# Mutating a minibinder against a DUF1488 protein

The target is a DUF1488 domain-containing protein, and the sequence here may be just one domain of it. Its binding site consists mostly of strands and loops, with charged side chains set among hydrophobic ones.

Target sequence: MTLSFPNPARSYDESKRRVRFLGHDGMFEVRFFVAAEVLSSNLVERTAVSDDYLASFDALRPKILKAAQAAYKAKNAQSIMLDLENFK

Starting minibinder, 74 residues: SHEETYDELERLEDELSAKLKKFMKKGGSFSEEQMKAKKAISDWLFKGDEVAKETLEEGILLAKYLIKFIEENS

Predicted complex (target, then binder):
Amino acid sequence: MTLSFPNPARSYDESKRRVRFLGHDGMFEVRFFVAAEVLSSNLVERTAVSDDYLASFDALRPKILKAAQAAYKAKNAQSIMLDLENFK
Amino acid sequence: SHEETYDELERLEDELSAKLKKFMKKGGSFSEEQMKAKKAISDWLFKGDEVAKETLEEGILLAKYLIKFIEENS
């Protein structure tokens, strides 16, 4: 069981305030989300738009993927939400 | 609403993914067309607001069909 991230795509869900990204465990896709509050450290939230959250995601990507690996190891689920707890 | 439709499809895709994983571990398989359908649902959920509500509704019917196929062939 090896989680990898060959697809770098990400998309922002404004209504749920989270960024979606994808991981792969063999042939199976695993859906990941990272809460906007994790991404907001680099942002002025009152004026932040979709592209600002995606840019923050890109800047934080190594940390986010590391947290995703850890969360997946702890809970082998088909979709996984990353929040501030995952980045302590 | 679009959000309610998205949420239902997301729930079904989670269920489908979990059931498909178990199904394949027991020797089951999807056809090429069924795998394409599964991927289409995932791609639509990833695009979110860019996908028309009607397309997401088609995804719901398709996800339900694939789940039923697993249940009938398990």
């Amino acid at each position: 069981m090896t989680l990898s991230f060959p697809n770098p795509a990400r998309s922002y869900d404004e209504s749920k305030r989270r960024v979606r990204f994808l991981g792969h465990d063999g042939m199976f896709e695993v859906r990941f989300f990272v809460a906007a509050e994790v991404l907001s450290s680099n942002l002025v939230e009152r004026t932040a738009v979709s592209d600002d959250y995606l840019a923050s995601f890109d800047a934080l990507r190594p940390k986010i993927l590391k947290a995703a690996q850890a969360a997946y190891k702890a809970k082998n689920a088909q979709s996984i939400m990353l929040d501030l707890e995952n980045f302590k | 609403s679009h959000e309610e439709t998205y949420d239902e499809l997301e729930r079904l895709e989670d269920e489908l993914s979990a059931k498909l994983k178990k199904f394949m571990k027991k020797g089951g398989s999807f056809s090429e067309e069924q795998m394409k359908a599964k991927k289409a649902i995932s791609d639509w959920l990833f695009k979110g607001d860019e996908v028309a509500k009607e397309t997401l509704e088609e995804g719901i019917l398709l996800a339900k069909y694939l789940i039923k196929f697993i249940e009938e062939n398990s």

Nothing here is measured: every structure and every effect on binding is predicted. Each mutation is made in the binder, on the best design so far, and judged against that design.

1. Problem: Is p.Lys21Ser a stronger or weaker binder than the starting design? Solution: Far weaker, by prediction. On binder helix 1, Lys21 rests against target Phe28 and hydrogen-bonds to target Asn76. Serine is probably too short to do either, though the mutant has no reliable pose to inspect. Lysine stays.

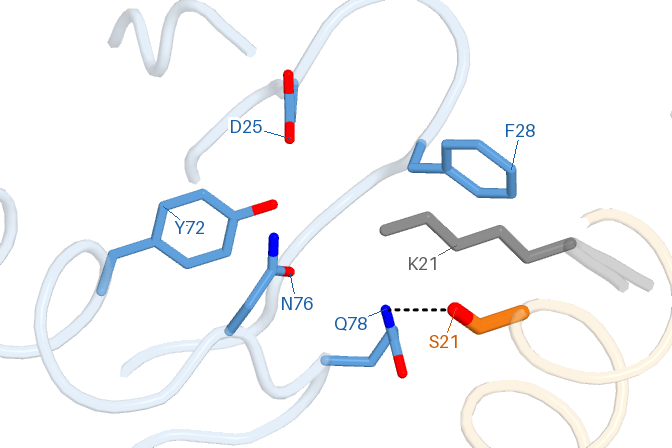
The p.Lys21Ser site, with the old side chain gray, the new one orange, and target residues including Phe28 and Asn76 blue. Each close-up shows one of several predicted models, with close polar atoms joined by dashes; some don't hold up in repeat predictions, and the text doesn't count them.

2. Problem: Up, down or flat: where does p.Asp14Val send predicted binding? Solution: Sharply down. Binder Asp14, on helix 1, forms a salt bridge with target Arg31. Valine has no charge to offer and suits helices poorly, either of which may explain why no convincing complex emerges. Aspartate stays.

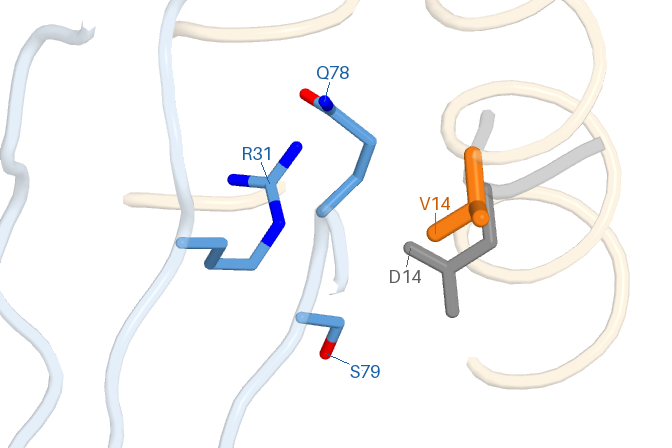
Mutation p.Asp14Val beside target Arg31, Gln78 and Ser79.

3. Problem: Will p.Lys21Phe let the binder engage the target more strongly? Solution: No, the prediction is much weaker, and the mutant is dropped. A ring could in principle stack on target Phe28, but it cannot replace lysine's hydrogen bond to target Asn76. The pose is uncertain, though hydrophobic bulk alone seems insufficient.

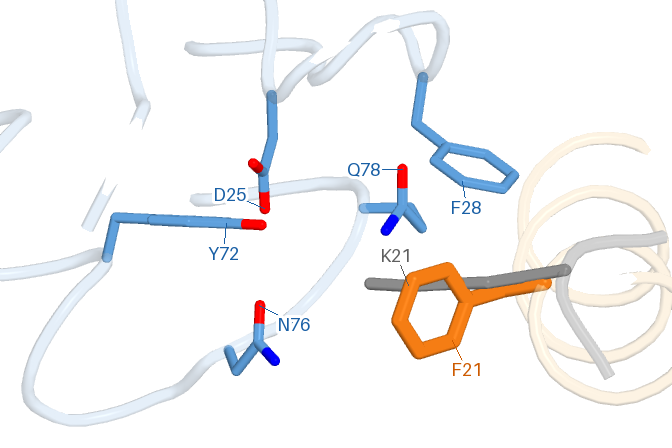
Mutation p.Lys21Phe with target Phe28, Tyr72 and Asn76.

4. Problem: After p.Leu45Arg, does the binder hold on more or less tightly? Solution: Far less tightly, as modelled. Binder Leu45, on helix 2, grazes target Arg20 and Arg31. A further positive charge could be repelled here, but there is no dependable pose to confirm it. Leucine remains.

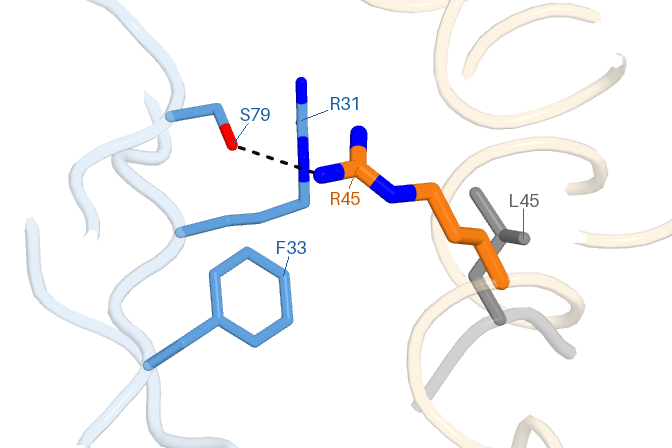
Mutation p.Leu45Arg near target Arg31, Phe33 and Ser79.

5. Problem: Suppose a colleague thinks p.Lys39Ile binds more poorly: does the prediction agree? Solution: Yes, so lysine is kept. Binder Lys39, on helix 2, only brushes target Glu29, while isoleucine makes no consistent target contact. Even a loose attraction between opposite charges may be useful.

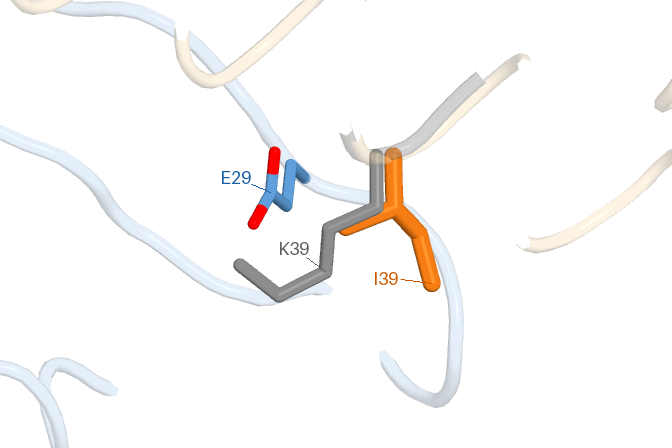
Mutation p.Lys39Ile and target Glu29.

6. Problem: Which better describes p.Lys21Arg, a stronger binder or a weaker one? Solution: A far stronger one, by prediction. Arginine still lies against target Phe28, but trades the hydrogen bond to target Asn76 for one to Tyr72 and adds a salt bridge with target Asp25. Its broad, positively charged tip seems able to serve both polar partners at once. This becomes the best design so far.

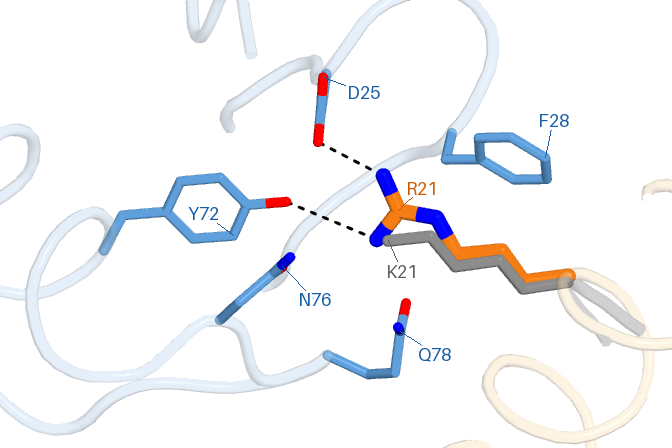
Mutation p.Lys21Arg among target Asp25, Phe28, Tyr72 and Asn76.

7. Problem: Is computed binding up, down or flat with p.Ser42Asn? Solution: Far down. Binder Ser42, on helix 2, hydrogen-bonds to target Glu29, whereas asparagine here only skims target Glu29 and Arg31. Helix 1 gains some contacts, but binder Tyr6 loses its hold on target Lys16 and Arg20, and binder Glu10 its bridge to target Arg18. In this design, the larger side chain apparently unsettles the wider interface, and serine stays.

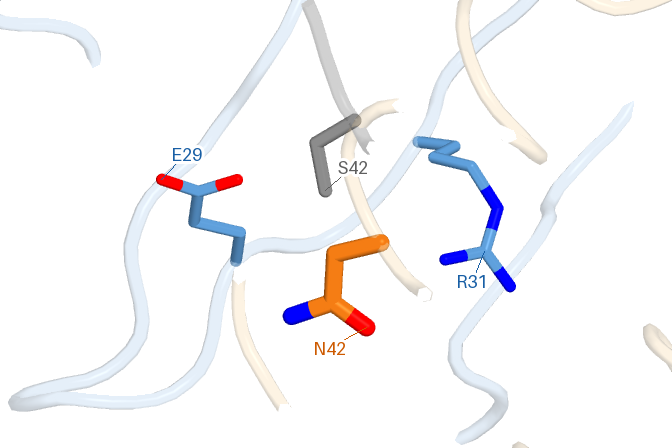
Mutation p.Ser42Asn beside target Glu29 and Arg31.

8. Problem: Will p.Leu45His strengthen the binder's grip? Solution: No, it is predicted to weaken it. In the best design so far, Leu45 makes a backbone hydrogen bond with target Arg20. Histidine loses this and leans on target Arg31 and Phe33. Binder Glu10 also loses its salt bridge to target Arg31, while binder Glu13 and Asp49 approach target acids. These costs may outweigh the new packing, and the mutant is discarded.

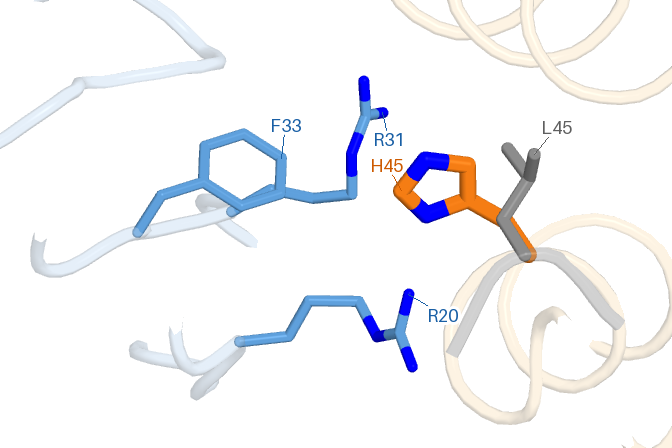
Mutation p.Leu45His with target Arg20, Arg31 and Phe33.

9. Problem: After p.Ser17Gln, is binding tighter or looser? Solution: Apparently neither; the prediction is about the same. Both side chains reach from binder helix 1 to target Gln78, and glutamine adds a hydrogen bond to the backbone of target Glu29. That bond may only repay the cost of immobilizing a flexible side chain. Serine is retained.

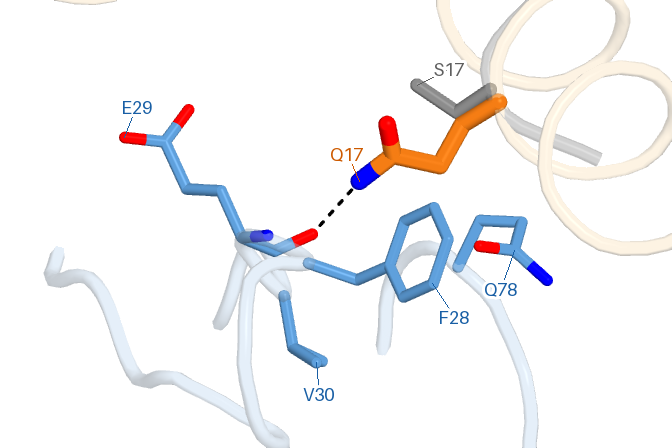
Mutation p.Ser17Gln near target Glu29, Val30 and Gln78.

10. Problem: Is a colleague's suspicion that p.Arg21Glu weakens binding borne out? Solution: Yes, predicted binding falls steeply. Glutamate puts a negative charge where arginine pairs with target Asp25 and contacts target Phe28 and Tyr72. Repulsion and shorter reach are plausible causes, although the mutant cannot be placed with confidence. Arginine stays.

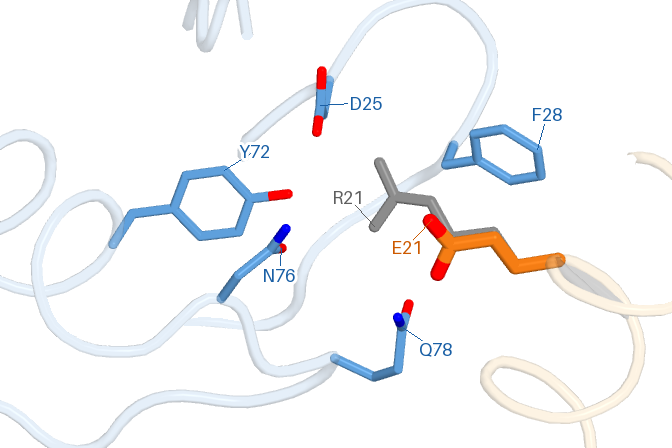
Mutant p.Arg21Glu laid onto the earlier design's pose, with target Asp25, Phe28 and Tyr72.

11. Problem: Does p.Ser42Asp make a stronger binder or a weaker one? Solution: A much weaker one, as computed. Serine's hydroxyl can donate a hydrogen bond to target Glu29, but aspartate confronts that acid with another negative charge. The likely repulsion seems to outweigh new packing of binder Leu20 and Met35 against target Phe28 and Met27, respectively. The mutant is dropped.

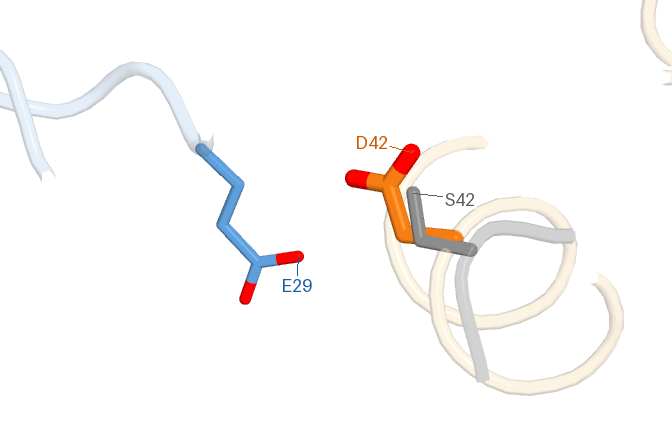
Mutation p.Ser42Asp and target Glu29.

12. Problem: Up, down or flat: what is predicted for p.Glu10His? Solution: Down, by a lot. Binder Glu10, on helix 1, forms salt bridges with target Arg18 and Arg31, while histidine instead touches and hydrogen-bonds to target Ser79. The binder shifts, losing the links from its Tyr6 to target Lys16 and Arg20 and from its Asp7 to target Lys16. Glutamate appears to anchor the helix and is kept.

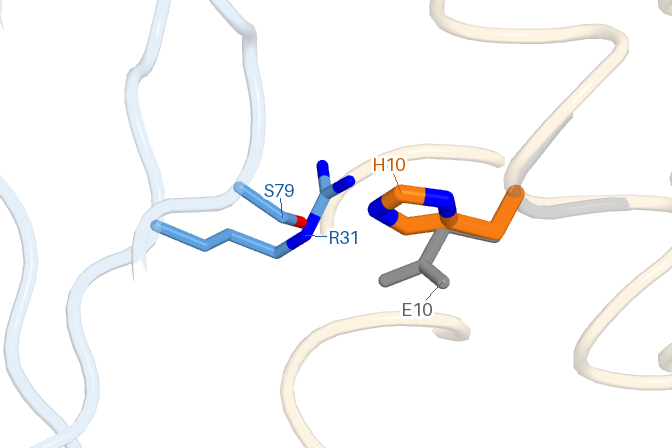
Mutation p.Glu10His, with the old binder laid onto the new pose, beside target Arg31 and Ser79.

13. Problem: Will p.Phe46Leu let the binder engage more strongly? Solution: Yes, according to the prediction. On binder helix 2, leucine preserves phenylalanine's packing against target Ala9, Arg20, Phe21 and Leu22, and a backbone hydrogen bond with target Ser11. It gives up packing against target Arg10 and Ser11 and a backbone hydrogen bond with target Arg20. Among other changes, binder Lys38 gains a salt bridge to target Glu29. Perhaps the smaller hydrophobic side chain lets the helix settle better. The mutation is carried forward.

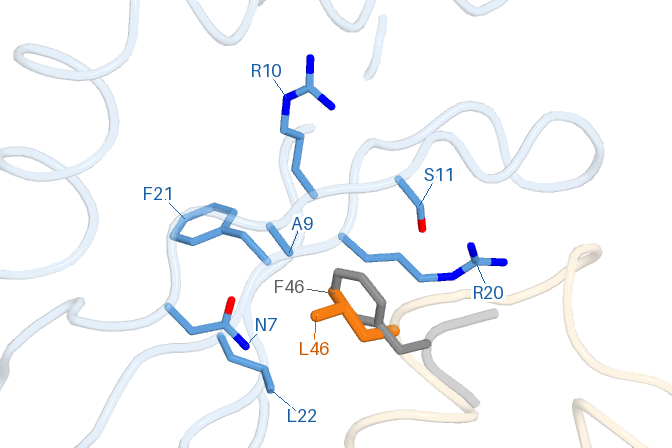
Mutation p.Phe46Leu among target Ala9, Ser11, Arg20, Phe21 and Leu22.

14. Problem: After p.Leu45Ser, does the binder hold more or less firmly? Solution: Less firmly, the prediction suggests. Leucine lightly touches target Arg20 and Arg31, but serine reaches only Arg20, and binder Glu10 stops packing against target Arg31. Leucine's bulk may help seat that arginine, though such faint contacts explain little. Leucine stays.

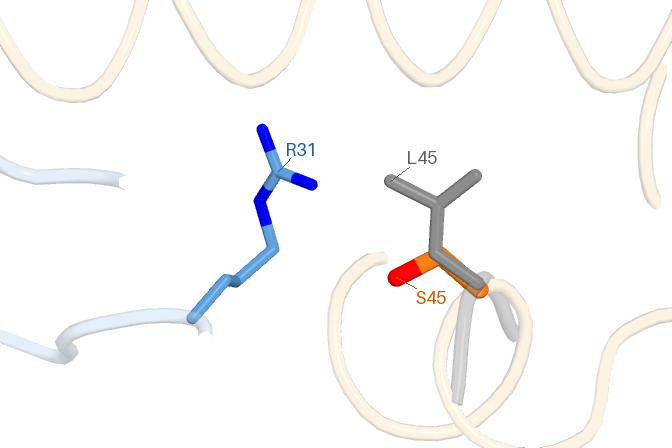
Mutation p.Leu45Ser and target Arg31.

15. Problem: Does p.Glu3Gly bind more poorly, as a colleague might suppose? Solution: No, expected binding is comparable. Binder Glu3, near the start of helix 1, hydrogen-bonds to target Ser15, and glycine makes no lasting contact. This bond seems dispensable, but removing it brings no gain, so glutamate remains.

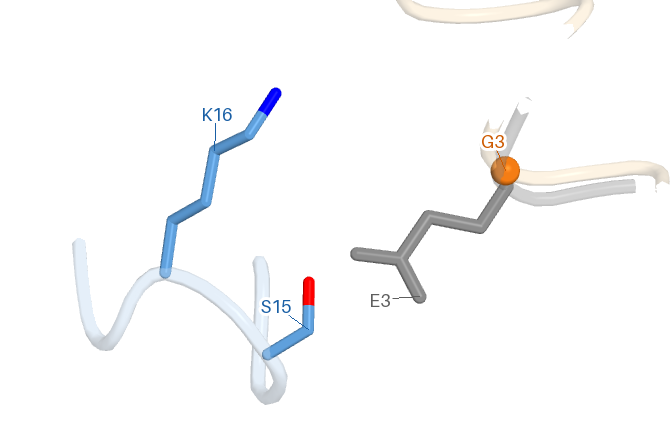
Mutation p.Glu3Gly near target Ser15 and Lys16.

16. Problem: With Leu46 now in the binder, is p.Ser42Asn stronger or weaker than the best design so far? Solution: Stronger, by prediction, and it is kept. This time asparagine preserves the hydrogen bond to target Glu29 and also nestles against it. Binder Glu10 gains a backbone hydrogen bond with target Arg31, binder Asp14 bonds to target Ser79, and binder Leu20 meets target Phe28. Only position 46 differs from mutant 7, so leucine there plausibly lets helix 2 accommodate asparagine.

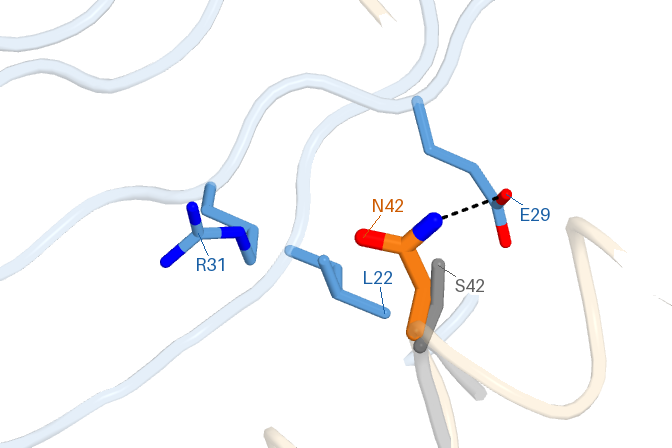
Mutation p.Ser42Asn with target Leu22, Glu29 and Arg31.

The best design overall is p.Lys21Arg/p.Ser42Asn/p.Phe46Leu. It has a confidently modelled interface and is predicted to bind far better than the starting design.

Final sequence: SHEETYDELERLEDELSAKLRKFMKKGGSFSEEQMKAKKAINDWLLKGDEVAKETLEEGILLAKYLIKFIEENS

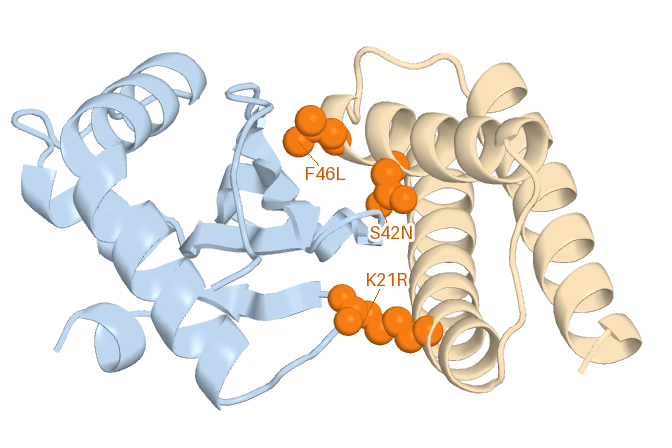
The final complex, with the target pale blue, the binder pale orange, and side chains that differ from the start as orange spheres.

So what does this target want? On binder helix 1, the predictions favor acids facing the target's Lys16, Arg18 and Arg31. The mutants point to binder Glu10 and Asp14, while binder Asp7 and Glu13 make salt bridges that remain untested. At binder position 21 they favor arginine, which combines packing against target Phe28 with bonds to target Asp25 and Tyr72. Serine, phenylalanine and glutamate all fare badly there, whereas binder positions 3 and 17 tolerate the changes tried.

On binder helix 2, the predictions favor lysine at 39, leucine over polar or charged replacements at 45, and leucine at 46 against the target's patch around Phe21 and Leu22. Binder position 42 does best with a neutral hydrogen-bond partner for target Glu29, so avoid aspartate. The preferred partner depends on binder position 46: serine alongside phenylalanine, and asparagine alongside leucine.